Biochemist: The target is a bacterial gamma-butyrobetaine hydroxylase-like N-terminal domain-containing protein: MGTGAFPEPIEVRHERSARRLVVTWDDGHVSTFPLDYLRSWCPCASCQGHAPTARYLDLTGQELVHVEGVGNYALGLTWADGHSTGIFSFRLLRRLCPCEACGGEKRS

The starting binder is a nanobody: EVQLVESGGGVVQPGRSLRLSCAASGFPFSLYTMHWVRQAPGKGLEWIGNIDSNGNTDYNPSLKSLVTISRDDSTNTLYLQMNSLRAEDTAIYYCARAVVLTGDGPSYHYVYWGKGTLVTVSS

Predicted starting complex, target first:
Amino acid sequence: MGTGAFPEPIEVRHERSARRLVVTWDDGHVSTFPLDYLRSWCPCASCQGHAPTARYLDLTGQELVHVEGVGNYALGLTWADGHSTGIFSFRLLRRLCPCEACGGEKRS
Amino acid sequence: EVQLVESGGGVVQPGRSLRLSCAASGFPFSLYTMHWVRQAPGKGLEWIGNIDSNGNTDYNPSLKSLVTISRDDSTNTLYLQMNSLRAEDTAIYYCARAVVLTGDGPSYHYVYWGKGTLVTVSS
């Protein structure tokens, strides 16, 4: 009966002292995102400019102020630097997962 | 596709009991905390309670003595038992699936809703 539906989050945990966001997916996978990593991959137009492909911004010291759900497809992240236009779809978040299996380590 | 279908509503007399059902499909129901919410005519949404994947329940304190939430993971069905119904319990009752957001304490982003089932309590 597999539908091929993309995995969806069941829990999103902001771990303030560890400075990370942890997403538990309904396929059993757990993604752990350092906050600077997420901020540096912000997909919004002001962060990416007019570049033809996504660019890693290499930002540091980032603090997350607020996490909210957006429809049935994304998270909206609000940062302490005032940046609030980053909408990270669940599909994008899964693609960005930095674990060994998902390939986030490719930036070394 | 995620589907939630509520049933069991209708017109009941004050003081009676009623059991609502929610048939779930299109997702791994047993992994999810499921919620009941209601909306009385002209009012905002009121959270009734939830039940997690282990069967642990949590309820709106004002309704705790009147309601019981249960689940049957073998049939992907969520239940709401309501007792001693009163006119103020007249509402559309919805089941919902949410993402749990935690950081400053748990909150819920309701992602999927059913169409609801109407309960009318009148003599």

How does it sit?

Structural biologist: All structures and outcomes here are computed from predicted interfaces, not measured. Numbering is sequential along each chain. The binder's CDR3 loop pairs backbone to backbone with the target strand from Ile10 to His14, and also reaches target Glu8, Arg16 and the stretch from Glu68 to Asn72. CDR1 rests against target Ile10 and Asp26.

Biochemist: What if binder arginine 97 goes to glutamine, valine 99 to threonine and valine 100 to glutamate?

Structural biologist: Arg97 forms a salt bridge with target Glu8, Val99 touches target Pro9, and Val100 pairs with the strand beside target Glu11. Predicted affinity falls sharply, and no reliable pose emerges. Losing a positive charge and adding a negative one probably suits this acidic patch poorly.

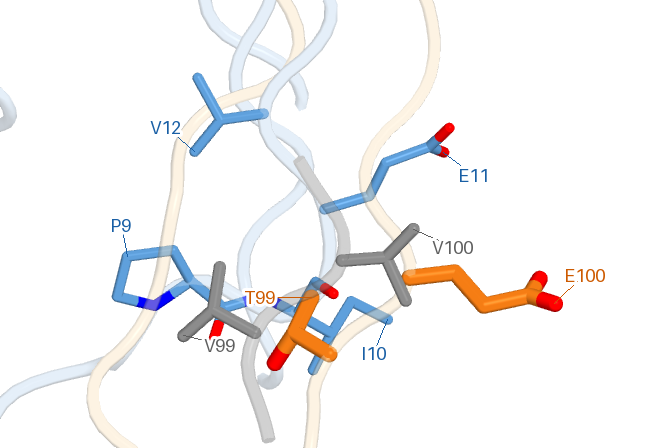
Valine 100 to glutamate and valine 99 to threonine, overlaid on the starting pose near target Pro9 and Glu11, with old side chains gray, new ones orange and target residues blue. Throughout, dashed lines are the polar contacts of just the one model drawn; the text goes by what most predictions agree on, which may be fewer bonds.

Biochemist: And valine 111 to alanine with tyrosine 112 to tryptophan?

Structural biologist: Val111 touches target Asn72, and Tyr112 hydrogen-bonds to target Glu8. The calculation strongly disfavors this variant and cannot place it confidently. Losing the tyrosine hydroxyl may contribute.

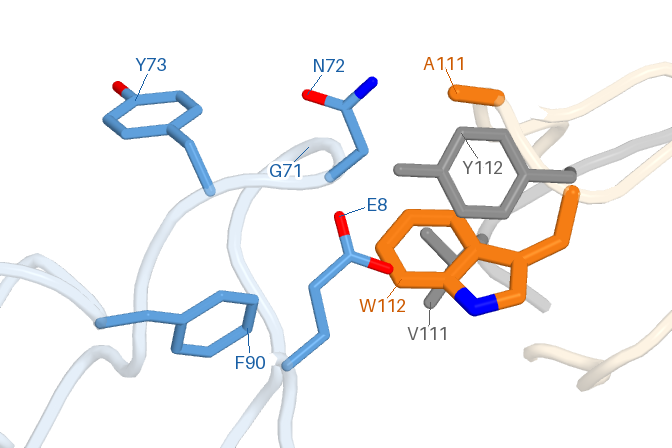
Valine 111 to alanine and tyrosine 112 to tryptophan, overlaid near target Glu8 and Asn72.

Biochemist: Proline 28 to asparagine, with valine 99 to threonine?

Structural biologist: Pro28 grazes target Asp26, while Val99 meets target Pro9. Predicted affinity rises greatly, making this the incumbent, the design we build on. Asn28 has no stable contact, but Thr99 hydrogen-bonds to Pro9's backbone, and Tyr112 to target Asn72. These bonds may explain the gain, though neither mutation is isolated here.

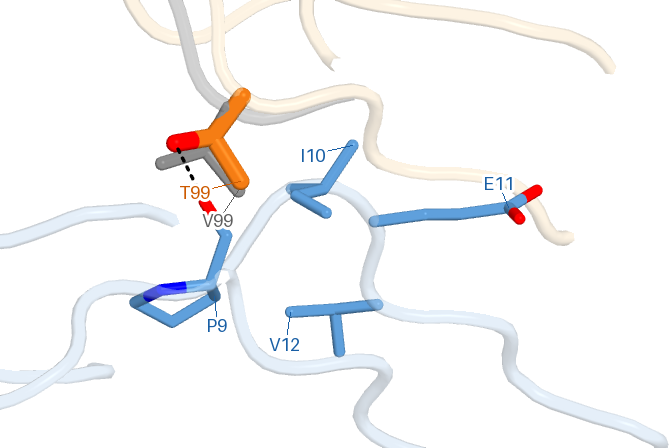
Valine 99 to threonine beside target Pro9.

Biochemist: How about leucine 31 to isoleucine and threonine 102 to aspartate?

Structural biologist: Leu31 lies against target Ile10 and Asp26; Thr102 pairs with the backbone of target Val12 and His14. Predicted affinity decreases steeply, leaving no dependable pose. Target Glu11 may repel the aspartate.

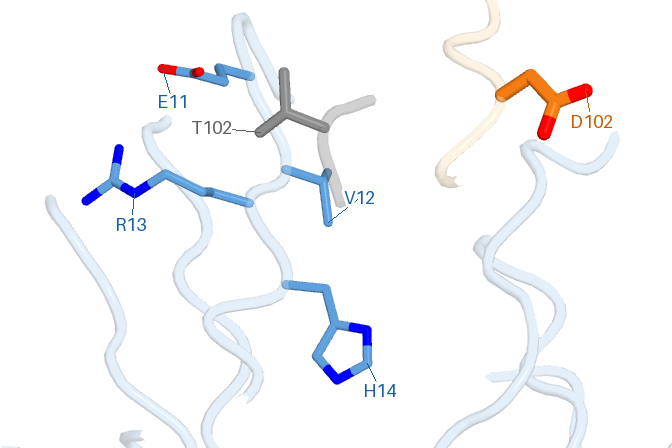
Threonine 102 to aspartate, overlaid near target Glu11 and Arg13.

Biochemist: Alanine 98 to leucine, plus valine 111 to leucine?

Structural biologist: Ala98 brushes target Ile10, and Val111 now contacts target Gly71 and Asn72. The pair is predicted to diminish binding severely. Placement is uncertain, so crowding is only a guess.

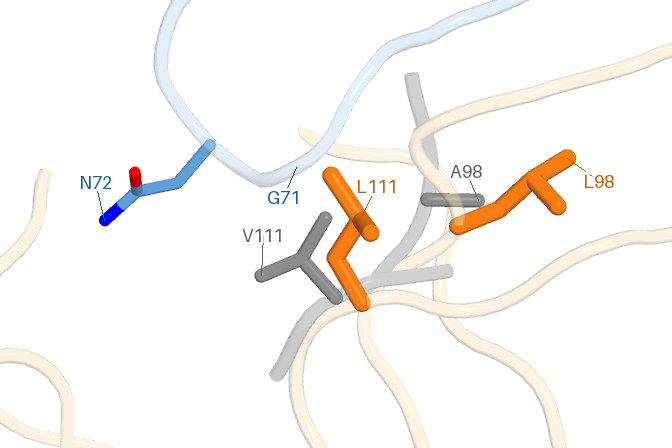
Alanine 98 to leucine and valine 111 to leucine, overlaid with target Gly71 and Asn72.

Biochemist: What about valine 111 to isoleucine with tyrosine 112 to tryptophan?

Structural biologist: Between them, the original residues hold target Glu8, Gly71 and Asn72. Predicted affinity falls a long way. Ile111 loses steady contact and Trp112 only skims Asn72, suggesting that the larger pair fits badly.

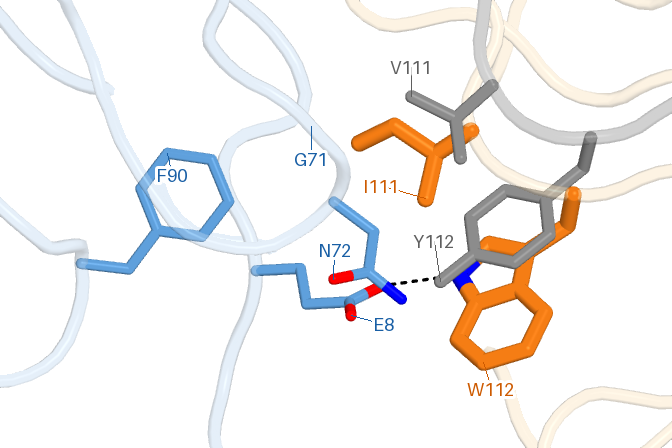
Valine 111 to isoleucine and tyrosine 112 to tryptophan near target Glu8 and Asn72.

Biochemist: And threonine 102 to arginine?

Structural biologist: Besides pairing with the strand, Thr102 leans on target Arg13. Predicted affinity increases, and this becomes the incumbent. Arg102 keeps the backbone bonds and adds a salt bridge to target Glu11, which apparently outweighs the like charge of nearby Arg13.

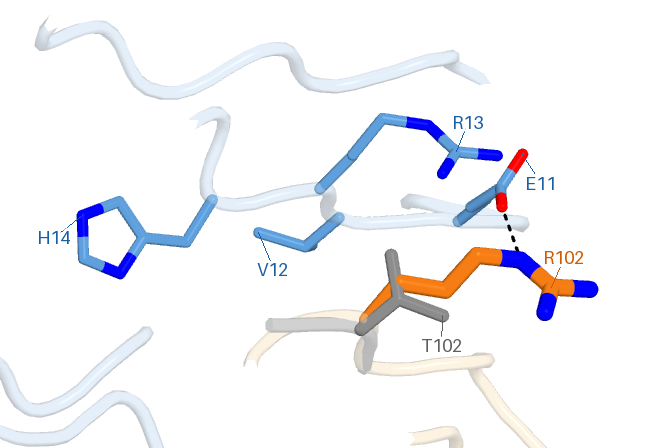
Threonine 102 to arginine beside target Glu11 and Arg13.

Biochemist: Leucine 31 to isoleucine, aspartate 58 to glutamate and histidine 109 to tyrosine?

Structural biologist: Leu31 meets target Ile10 and Asp26, Asp58 in CDR2 has no regular partner, and His109 touches target Gly69 and bonds to Gly71's backbone. This variant is expected to reduce affinity. Those contacts survive, while binder Leu101 loses target Glu68; the cause is unclear.

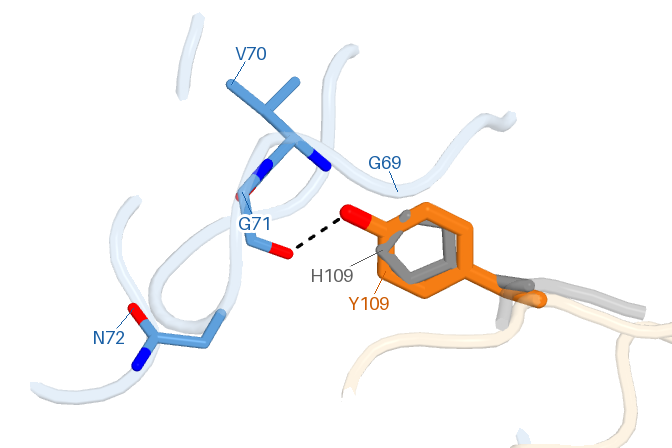
Histidine 109 to tyrosine near target Gly69 and Gly71.

Biochemist: What of threonine 99 to valine with aspartate 104 to leucine?

Structural biologist: Thr99 bonds to target Pro9, and Asp104 forms a salt bridge with target Arg16. Predicted affinity is essentially unchanged, so the incumbent stays. Both interactions disappear, but Leu104 settles against target His14, Leu64, Val65 and His66, perhaps compensating.

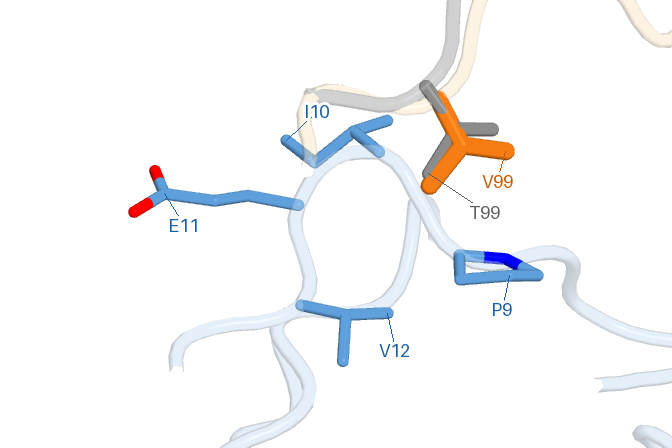
Threonine 99 to valine near target Pro9 and Glu11.

Biochemist: Valine 111 to leucine alone?

Structural biologist: Val111 rests on target Gly71 and Asn72. The mutation is heavily disfavored by the calculation. Leu111 hardly reaches Asn72, and binder His109 loses its contacts, as though the longer side chain displaces the loop.

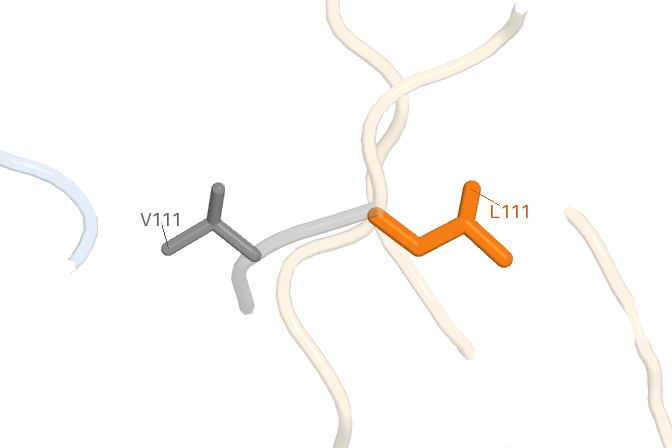
Valine 111 to leucine, with the old binder overlaid on the new pose.

Biochemist: And tyrosine 32 to methionine?

Structural biologist: Tyr32 covers target Ile10 and hydrogen-bonds to target Asp26. Predicted affinity decreases drastically, with no trustworthy pose. Methionine offers neither ring nor hydroxyl, so an anchor is probably lost.

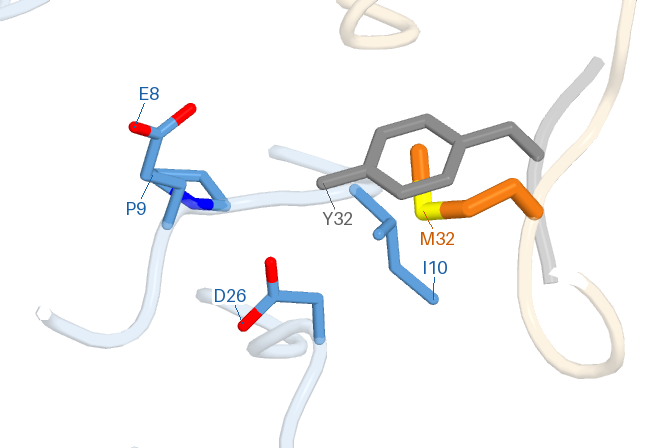
Tyrosine 32 to methionine near target Ile10 and Asp26.

Biochemist: What does threonine 99 to valine do by itself?

Structural biologist: Thr99 bonds to the backbone of target Pro9. Predicted affinity falls. Valine still touches Pro9 but lacks that bond, and Tyr112's bond to target Asn72 goes too. This implies that Leu104 offsets a loss when the two mutations come together.

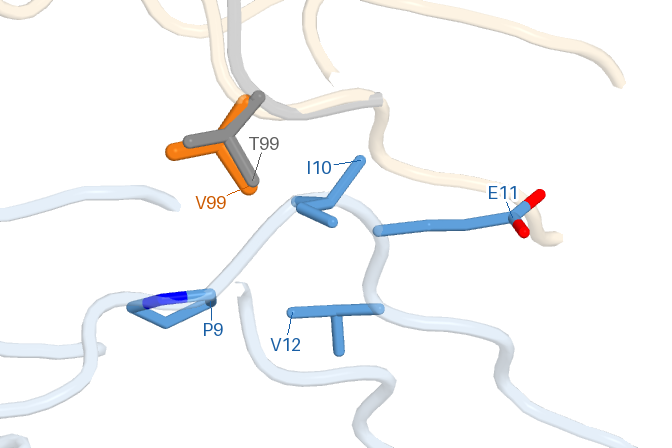
Threonine 99 to valine beside target Pro9.

Biochemist: Tyrosine 112 to phenylalanine?

Structural biologist: Tyr112 hydrogen-bonds to target Glu8 and Asn72. The mutation is predicted to diminish binding greatly. Phe112 still touches Asn72 but makes neither bond, which points to the hydroxyl's importance.

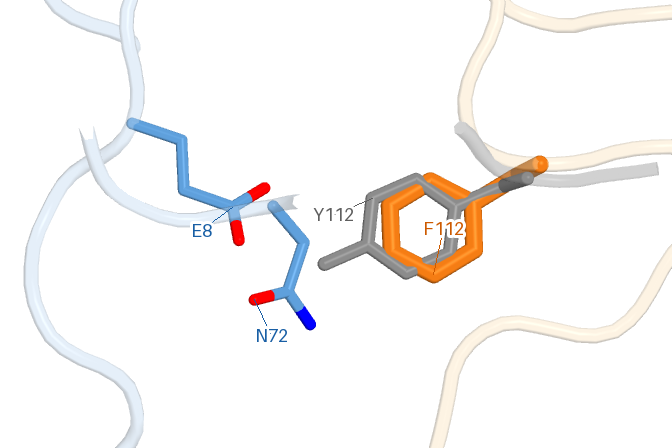
Tyrosine 112 to phenylalanine near target Glu8 and Asn72.

Biochemist: How about serine 53 to arginine, aspartate 104 to leucine and valine 111 to proline?

Structural biologist: Ser53 in CDR2 has no lasting contact, Asp104 pairs with target Arg16, and Val111 meets target Gly71 and Asn72. This variant is expected to enhance affinity and becomes the incumbent. Arg53 grazes target Ile10, Pro111 touches Asn72, and Leu104 covers target His14 and Leu64 through His66. That packing plausibly helps, though credit may be shared. Thr99's bond to target Pro9 and Tyr112's to Asn72 are lost.

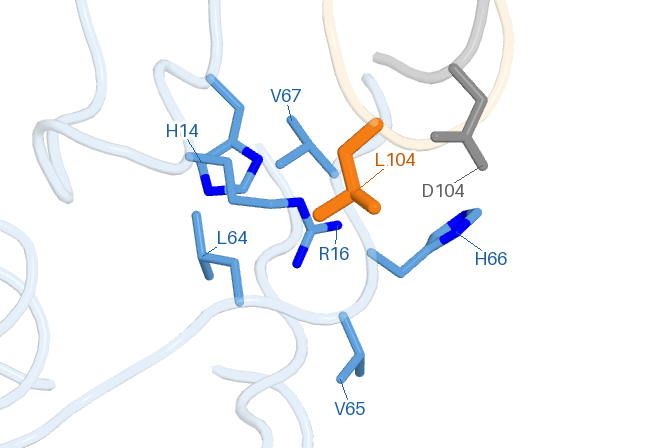
Aspartate 104 to leucine near target His14, Arg16 and Val65, with the old binder overlaid on the new pose.

Biochemist: Leucine 31 to isoleucine on its own?

Structural biologist: Leu31 contacts target Ile10 and Asp26. Predicted affinity holds about level, and the incumbent stays. Isoleucine touches the same pair, so either shape seems acceptable.

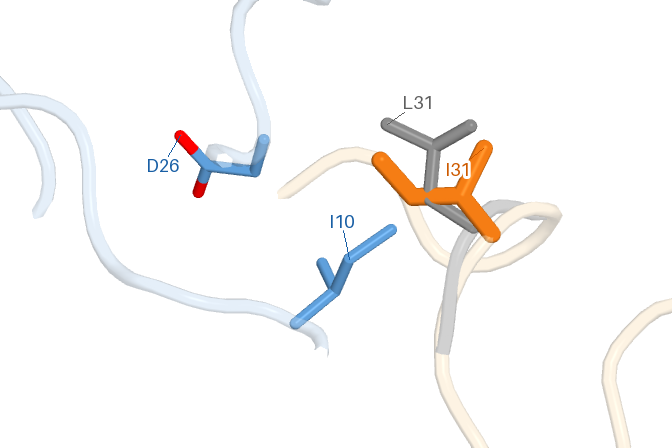
Leucine 31 to isoleucine beside target Ile10 and Asp26.

Biochemist: Aspartate 58 to glutamate, threonine 99 to valine and histidine 109 to tyrosine?

Structural biologist: Asp58 lacks a steady partner, Thr99 touches target Pro9, and His109 meets target Gly69 and Gly71. Predicted affinity barely moves, so none is kept. Glu58 stays unengaged, Val99 adds target Glu11, and Tyr109 adds target Phe90 and a bond to Val70's backbone. Valine may cost less now that Thr99's hydrogen bond is already absent.

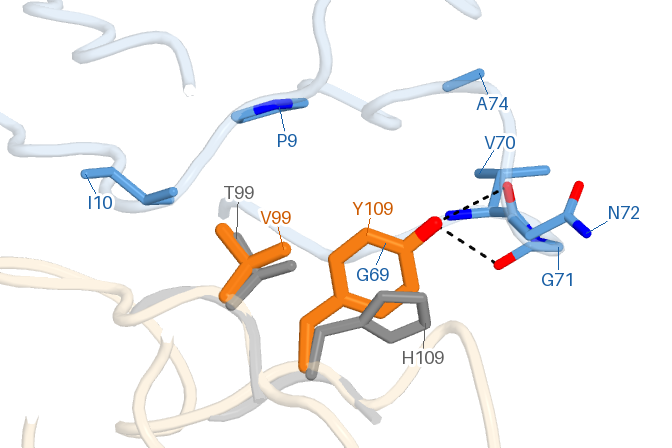
Histidine 109 to tyrosine and threonine 99 to valine near target Pro9, Val70 and Gly71.

Biochemist: And leucine 31 to histidine with tyrosine 32 to phenylalanine?

Structural biologist: Both original residues lie on target Ile10 and Asp26. Predicted affinity decreases. His31 bonds to Asp26's backbone, while Phe32 keeps its packing but loses tyrosine's hydrogen bond. Either mutation could be responsible.

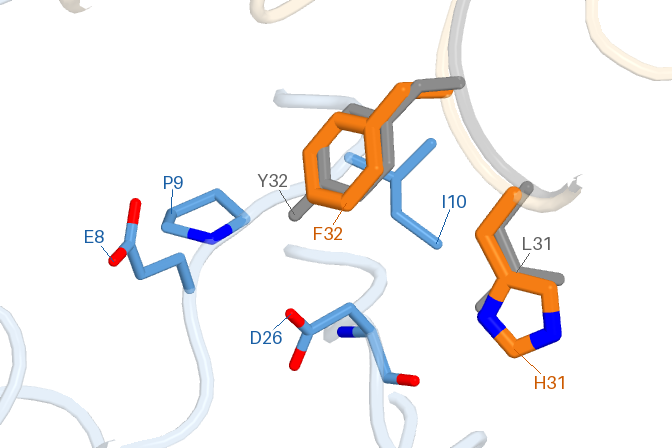
Leucine 31 to histidine and tyrosine 32 to phenylalanine near target Ile10 and Asp26.

Biochemist: Valine 100 to phenylalanine, plus tyrosine 112 to glutamine?

Structural biologist: Val100 pairs with target Ile10 and Val12, and Tyr112 bonds to target Glu8. The variant is strongly disfavored by the calculation, with no convincing pose. Added bulk might disrupt strand pairing, or losing Tyr112 might suffice.

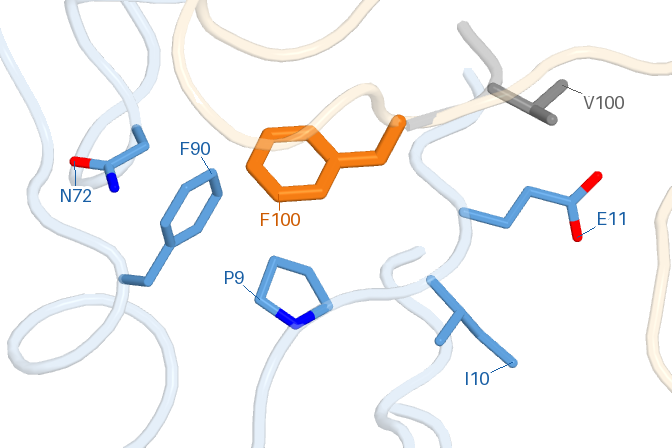
Valine 100 to phenylalanine near target Ile10 and Glu11.

Biochemist: What about threonine 99 to tryptophan and tyrosine 112 to histidine?

Structural biologist: Thr99 touches target Pro9; Tyr112 contacts target Glu8 and Asn72. Predicted affinity falls steeply. His112 preserves those contacts and Trp99 gains partners, including target Val12 and Leu75, but binder Leu104 loses target Leu64 and Val65. The large ring may push the loop out of position.

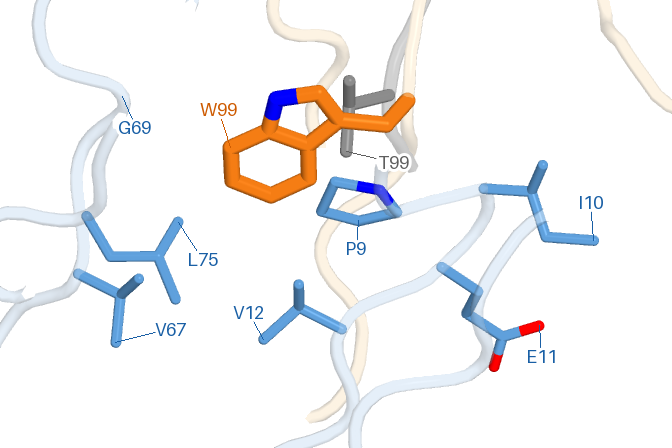
Threonine 99 to tryptophan near target Pro9, Val12 and Leu75.

Biochemist: Which design ranks highest overall?

Structural biologist: The incumbent carrying Asn28, Arg53, Thr99, Arg102, Leu104 and Pro111. Its interface is confidently modelled, and its predicted affinity is far above the start's: EVQLVESGGGVVQPGRSLRLSCAASGFNFSLYTMHWVRQAPGKGLEWIGNIDRNGNTDYNPSLKSLVTISRDDSTNTLYLQMNSLRAEDTAIYYCARATVLRGLGPSYHYPYWGKGTLVTVSS

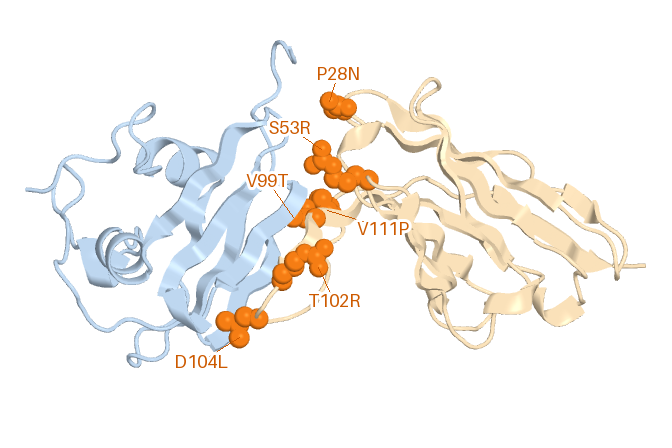
The final complex, with the target pale blue, the binder pale orange and side chains that differ from the start as orange spheres.

Biochemist: So what does this target want from a binder?

Structural biologist: The predictions favor backbone pairing through binder positions 100 and 102, with partners for the target's acidic residues: Arg97 and Tyr112 for Glu8, Arg102 for Glu11, and Tyr32 for Asp26. They also appear to favor leucine at binder position 104 against the patch around target Val65, leucine or isoleucine at 31, compact valine or proline at 111, and threonine at 99 where it can hydrogen-bond. They argue against replacing either tyrosine or enlarging position 111 and, less certainly because those mutations come in combinations, against acidic residues at 100 or 102 and bulky ones at 98 through 100.